Target, a nitrogen regulatory protein from Pseudomonadota: MLLIDLLTPHRTAVGVNVSSKKRLLERLAADLAEGQGEAVQQAIFESLFAREKLGSTGLGRGVAIPHGRTPGLHSAVGAFLRLSEAVDFNAIDGTPVDLIFALAVPEHFSHQHLILLSQLAEMFGDADFCQRLRAIPDSAGLYALLAEWQLTHAAA

Starting design, a 70-residue minibinder: MTKIQKELLPLYEKIIKRLFSIFKRLVKEAKNNKKMGKKEIAKEVKALLLNFLAAKQIYTIDNIELVKAN

This is the structural model for those sequences.
Amino acid sequence: MLLIDLLTPHRTAVGVNVSSKKRLLERLAADLAEGQGEAVQQAIFESLFAREKLGSTGLGRGVAIPHGRTPGLHSAVGAFLRLSEAVDFNAIDGTPVDLIFALAVPEHFSHQHLILLSQLAEMFGDADFCQRLRAIPDSAGLYALLAEWQLTHAAA
Amino acid sequence: MTKIQKELLPLYEKIIKRLFSIFKRLVKEAKNNKKMGKKEIAKEVKALLLNFLAAKQIYTIDNIELVKAN
């Protein structure tokens, strides 16, 4: 399973404004729940929030990978946001976050969950790639760049 | 070592190899690039170390949560 398999252009956005970490998680839950109703959205939010309470998912250098194992969810979904202004996320390096790749996965996920997190850490540990993500003007280009990265690193 | 820990070992090794590769690249760039002074190099090394520690903490918490699910 590849990260790009979890995204759609509709769950990829630039120019997002949120006022706080909690508001960011609320927005992510709305995006991840796309069309599945308020009960699914609330369950995703609660799983993201509960995971963040155990320890920040900030990777440093302005990147976060919020995620949660959501009861009642049947398939993994992803969302990618670029914020207009970075938000404090309690990352270990103290840097507020503006690049966010969020995941909601079924509660029974184990191996696939960790593989997806490993791919996220590899992708966002590349400072040059993160610079390119910050330079893309629209959500379609952002989605295409994420797909390009996956293709060039899937063979490794 | 639990079954889950054994399954996670390759993922931890991948993260460590990647951190080492990033560190080697930073050292190589410092040797070849006169634009980077000692203070700038130290900042980049610290950033790489903090990125590794953040990734390690994330995997550690998620591993604990997976063990609880079993």

The site combines hydrophobic side chains, including the target's L54, L59, I65, L114 and L117, with polar ones such as R51, R61, H67 and E122. The binder's second helix makes most of the starting contacts, while R18 on its first helix reaches the target's A121, E122 and G125. All structures and binding effects described here are computed, not measured in a laboratory.

Each variant carries mutations in the binder and is compared with the baseline, the best design up to that point.

## D62Y and A69V

Combining D62Y and A69V on the second helix gives a much poorer predicted binder. In the baseline, D62 forms a salt bridge with the target's R51 and a hydrogen bond with its H67, while A69 only grazes the target's R69. A bulky tyrosine may not fit this polar spot, but the variant cannot be placed reliably, and the two mutations cannot be separated.

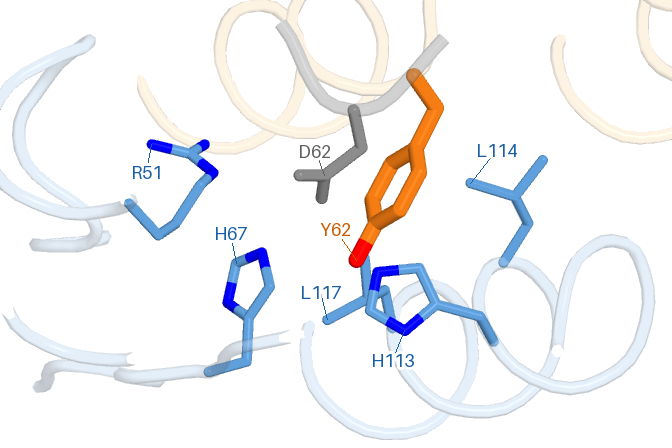
D62Y overlaid on the baseline pose near the target's R51 and H67, with the old side chain gray, the new one orange and target residues blue. Dashes in these pictures mark polar contacts in a single prediction; the discussion ignores those that don't recur across predictions.

## L50F

The L50F variant is a poorer predicted binder. L50, on the second helix, rests against the target's loop residues I92 and D93. Phenylalanine is also hydrophobic, but its rigid ring may be too large here; with no dependable pose, that remains an inference.

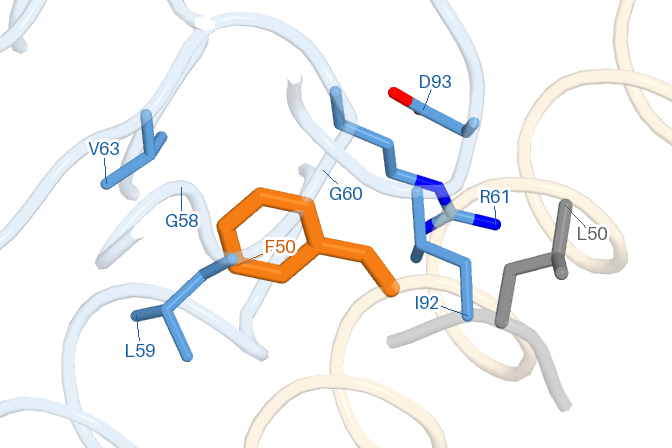
L50F overlaid on the baseline pose beside the target's I92 and D93.

## K14R

K14R is neither a better nor a poorer predicted binder. On the first helix, lysine only brushes the target's S118 and E122, whereas arginine forms a salt bridge with E122. An exposed ion pair may gain little over contact with water, and the starting design remains the baseline.

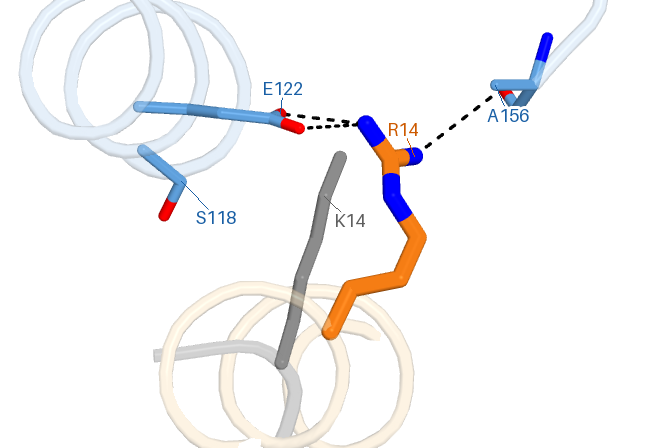
K14R near the target's S118 and E122.

## L49R

With L49R, the design is a much better predicted binder. Neither leucine nor arginine at this second-helix position touches the target consistently. Instead the pose shifts, and the first helix gains packing: L11 against the target's H111, I15 against its L114 and I22 against its E122. These contacts plausibly supply the gain, though they do not explain why arginine causes the shift. This variant becomes the baseline.

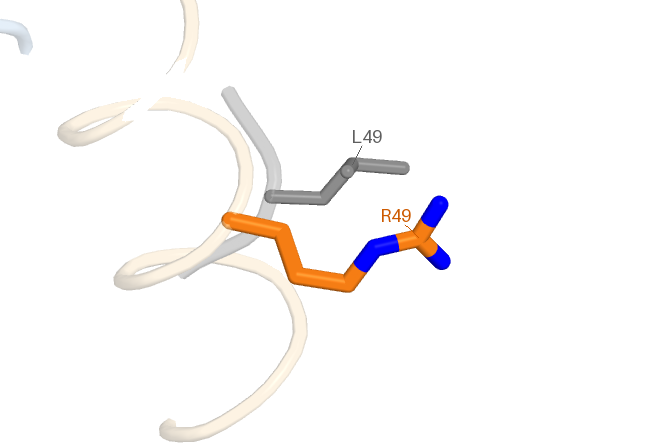
L49R, with no target residue near enough to be drawn.

## A47E and I58E

The pair A47E and I58E, both on the second helix, makes a much poorer predicted binder. A47 lies against the target's R61. I58 packs against the target's T57 and I65, with a backbone hydrogen bond to its R51. Burying a carboxylate in place of isoleucine is probably costly, but no reliable pose emerges, and either glutamate could contribute.

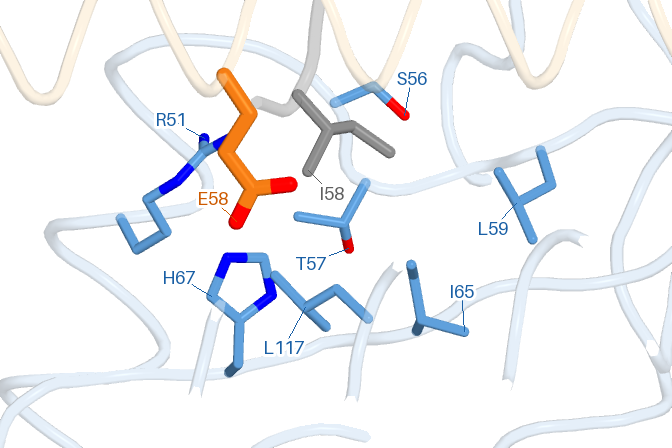
I58E overlaid on the baseline pose among the target's R51, T57 and I65.

## L19H

L19H yields a much poorer predicted binder. L19, on the first helix, makes only marginal contact with the target's A121, and histidine makes no lasting contact. The packing recently gained by the binder's L11, I15 and I22 disappears, although L8 now meets the target's L114 and K14 pairs with its E122. Leucine may therefore help position the helix in a way the more polar histidine cannot.

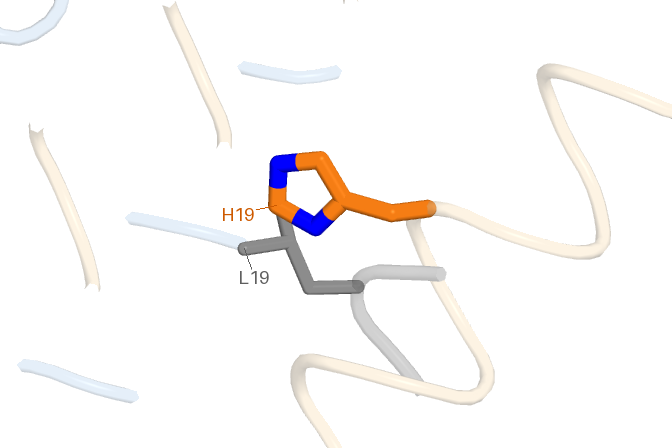
L19H with the old binder overlaid on the new pose and no target residue within drawing range.

## L11M and D62Y

A variant carrying L11M and D62Y is a much poorer predicted binder. Flexible methionine replaces the first-helix leucine that leans on the target's H111, while tyrosine again replaces the partner of its R51 and H67. The binding geometry is unresolved. Suspicion falls on D62Y, common to two such results, but it is never tested alone.

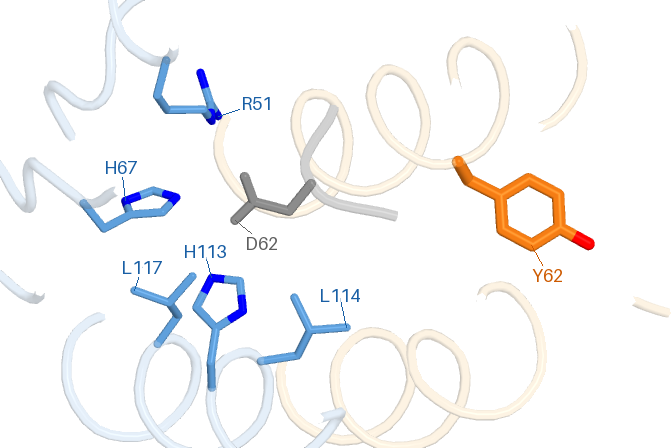
D62Y overlaid on the baseline pose near the target's R51, H67 and H113.

## A55W

As a predicted binder, A55W is about level with the baseline. Alanine, on the second helix, scarcely reaches the target, whereas tryptophan packs against its L59, I65, L117, L120 and A121. The binder's D62 also gains a hydrogen bond, but I22 and L26 lose packing and N51 loses a hydrogen bond. Gains and losses seem to cancel, and the mutation is not kept.

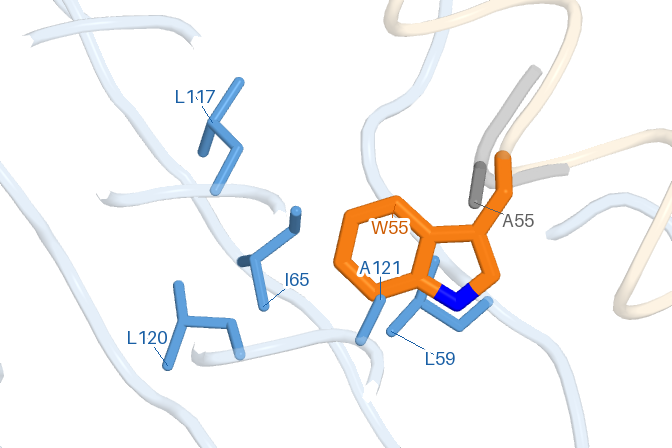
A55W among the target's L59, I65, L117, L120 and A121.

## D62S

On its own, D62S produces a much poorer predicted binder. Serine is uncharged and shorter than aspartate, so it may be unable to reach the target's R51 and H67. No trustworthy pose is available to check this, but the result isolates position 62 as sensitive.

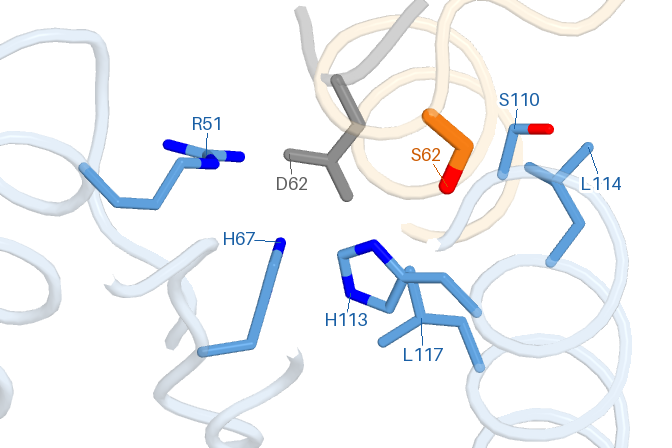
D62S near the target's R51, H67 and H113.

## I58A

The I58A variant is a much poorer predicted binder. Isoleucine's packing against the target's T57 and I65 is gone, as is the backbone hydrogen bond, leaving only a glancing contact with its R51. A methyl group apparently cannot fill the space that anchors this helix.

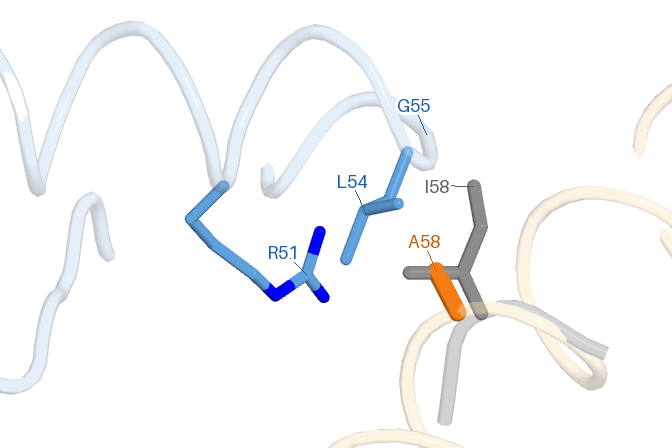
I58A near the target's R51, L54 and G55, with the old binder overlaid on the new pose.

## I15L and N63Y

Together, I15L and N63Y give a better predicted binder. On the first helix, L15 keeps isoleucine's contact with the target's L114 and adds S118. On the second, Y63 just reaches the target's L114, where asparagine had no stable contact.

Elsewhere, the binder's L8 gains packing on the target's S110, Y59 on its A121, and D62 a hydrogen bond to its H113, while L26, N51 and I58 each give up an interaction. A closer fit along this helical stretch of the target may explain the gain, though neither mutation can be credited alone. Both enter the baseline.

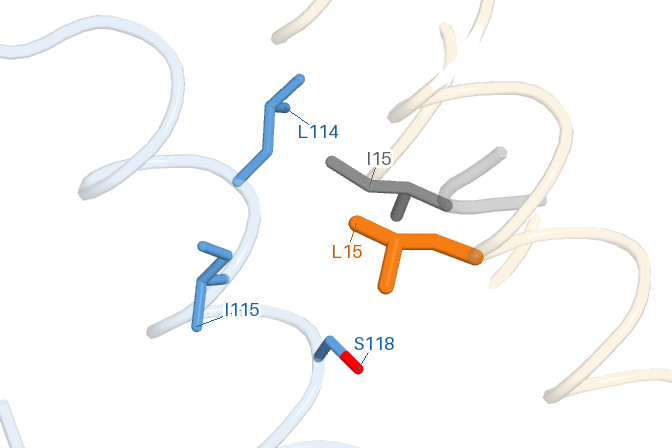
I15L beside the target's L114, I115 and S118.

## L66H

L66H leaves the design a poorer predicted binder. Leucine, late in the second helix, packs against the target's R69, S110, H113 and L114; histidine retains only S110. The binder's L8 and L11 also lose contacts, despite additions near the target's E122 and G125. The flat, polar ring seems to fit this patch less well than leucine.

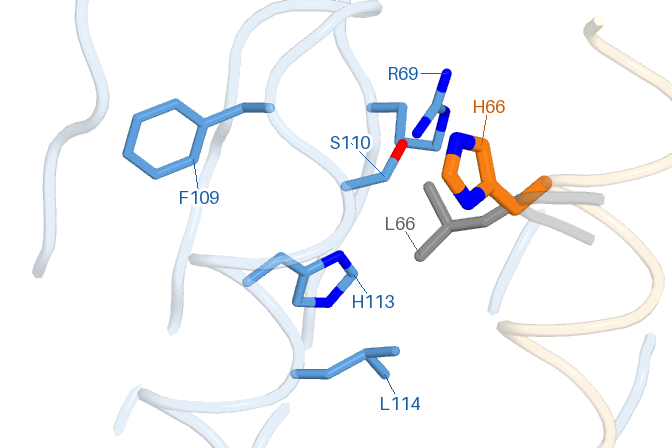
L66H among the target's R69, S110, H113 and L114.

## L8F

Introducing L8F also makes a poorer predicted binder. L8, early in the first helix, touches the target's S110 and H111, but phenylalanine keeps only S110. Contacts rearrange along the helix: the binder's R18 loses its salt bridge to the target's E122, and R25 gains one. The larger ring may push the helix out of its preferred seat.

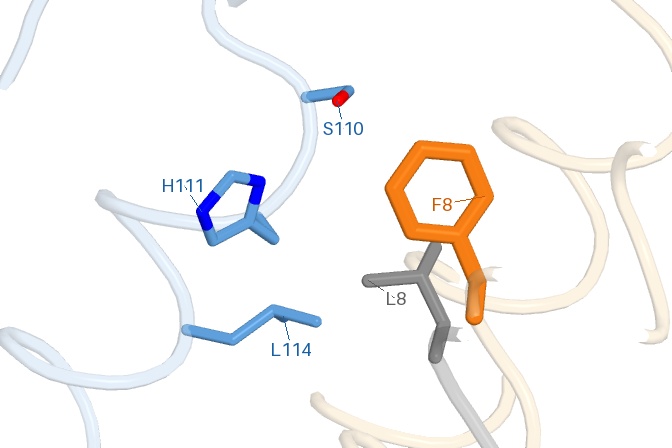
L8F near the target's S110, H111 and L114.

## L53G and Y59W

The variant with L53G and Y59W, both on the second helix, is a poorer predicted binder. Glycine loses leucine's faint contact with the target's I92, while tryptophan covers the same target residues as tyrosine: L117, S118 and A121. The binder's L8 and L11 lose packing, although N51 and I58 regain hydrogen bonds. Glycine may loosen the helix, or tryptophan may crowd the interface; the pair cannot distinguish these possibilities.

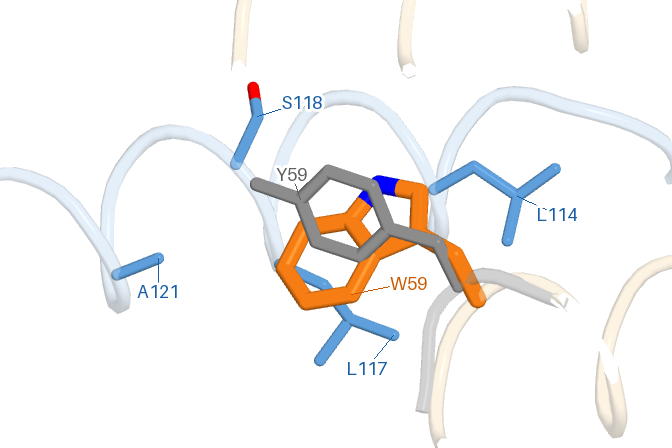
Y59W against the target's L117, S118 and A121.

## L26K

L26K is a better predicted binder. On the first helix, leucine hardly meets the target's G125, whereas lysine hydrogen-bonds to its backbone. An amine plausibly suits the carbonyl exposed at the end of this target helix. Meanwhile, the binder's I58 trades contact with the target's L59 for L117, and D62 loses packing on its H113. K26 is carried into the baseline.

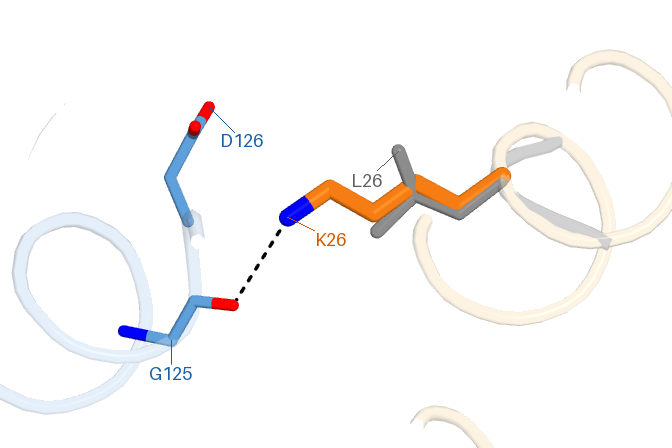
L26K beside the target's G125 and D126.

## I58F and L66K

Pairing I58F with L66K results in a much poorer predicted binder. Both alter hydrophobic contacts: I58 with the target's T57, I65 and L117, and L66 with its R69, H113 and L114. Phenylalanine may be too bulky, and lysine may be repelled by the target's R69. Without a credible pose or either mutation alone, the cause stays open.

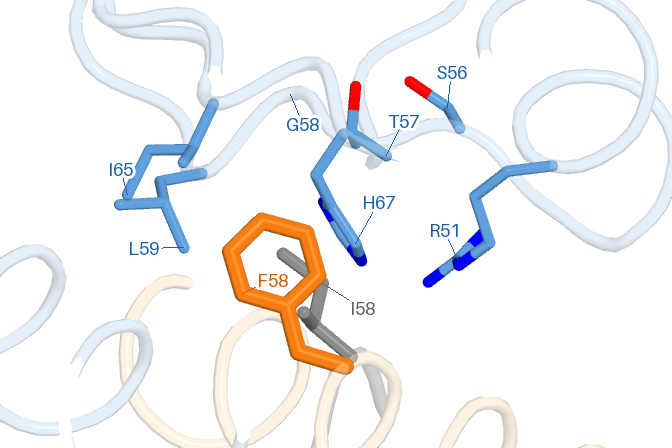
I58F overlaid on the baseline pose near the target's T57, L59 and I65.

## R18I and A47N

With R18I and A47N, the design is a poorer predicted binder. Isoleucine loses arginine's packing and salt bridge with the target's E122, and the binder's I22 loses contact there too. N47 still rests against the target's R61, as alanine does. The contacts point toward R18I, although it is not isolated.

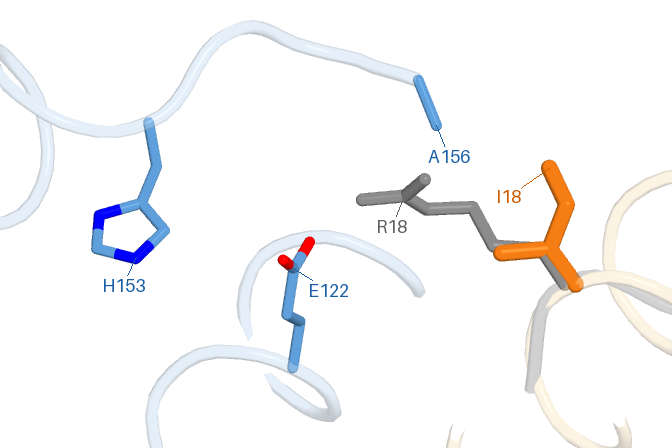
R18I near the target's E122 and H153.

## D62N

D62N is a comparable predicted binder and is not retained. Asparagine loses the salt bridge to the target's R51 and the hydrogen bond to its H113, but still hydrogen-bonds to its H67 and packs against its L117. Set beside serine and tyrosine, this suggests that aspartate's size and hydrogen-bonding reach matter more than its charge.

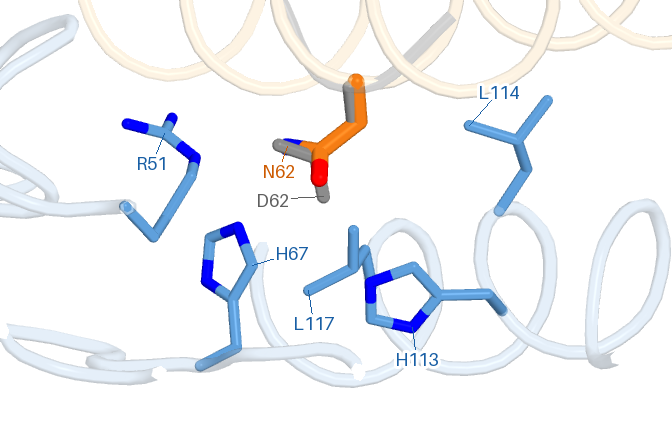
D62N near the target's R51, H67 and L117.

## A54T and I58A

A54T combined with I58A gives a much poorer predicted binder. On the second helix, T54 loses alanine's packing on the target's L59 and only skims its L54 and G55. A58 touches the target's L54 instead of its T57, I65 and L117, and the binder's D62 loses packing on its H67. I58A alone had a similarly large effect on an earlier baseline, so threonine need not be responsible.

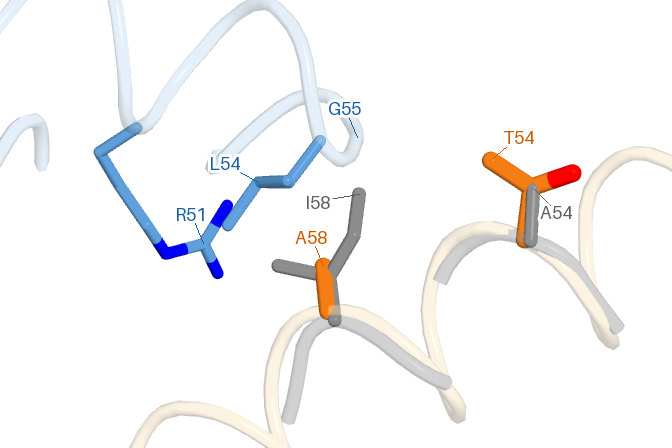
A54T and I58A near the target's R51, L54 and G55, with the old binder overlaid on the new pose.

## What the target wants from a binder

The best design carries I15L, L26K, L49R and N63Y. It is a much better predicted binder than the starting design, with a confidently modelled interface.

Final sequence: MTKIQKELLPLYEKLIKRLFSIFKRKVKEAKNNKKMGKKEIAKEVKALRLNFLAAKQIYTIDYIELVKAN

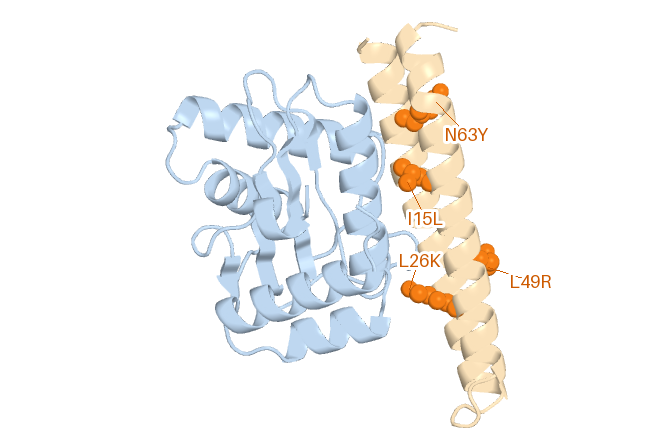
The whole final complex, with the target pale blue, the binder pale orange and side chains that differ from the start as orange spheres.

The predictions favor two binder helices seated together. On the second, they favor medium-sized aliphatic side chains: I58 against the target's T57, I65 and L117, L50 against its I92 and D93, and L66 against its R69, H113 and L114. Binder position 62 suits aspartate or asparagine, able to hydrogen-bond to the target's H67.

On the first helix, the favored design lays leucines 8, 11 and 15 along the target's S110 to S118, pairs R18 with its E122 and offers K26 to the backbone of its G125. The binder's L19 and R49 also matter despite little direct contact, apparently by influencing the pose.

The predictions disfavor alanine at binder position 58, serine at 62, phenylalanine at 8 or 50, and histidine at 19 or 66. Added contacts alone, as with K14R and A55W, bring no clear predicted gain.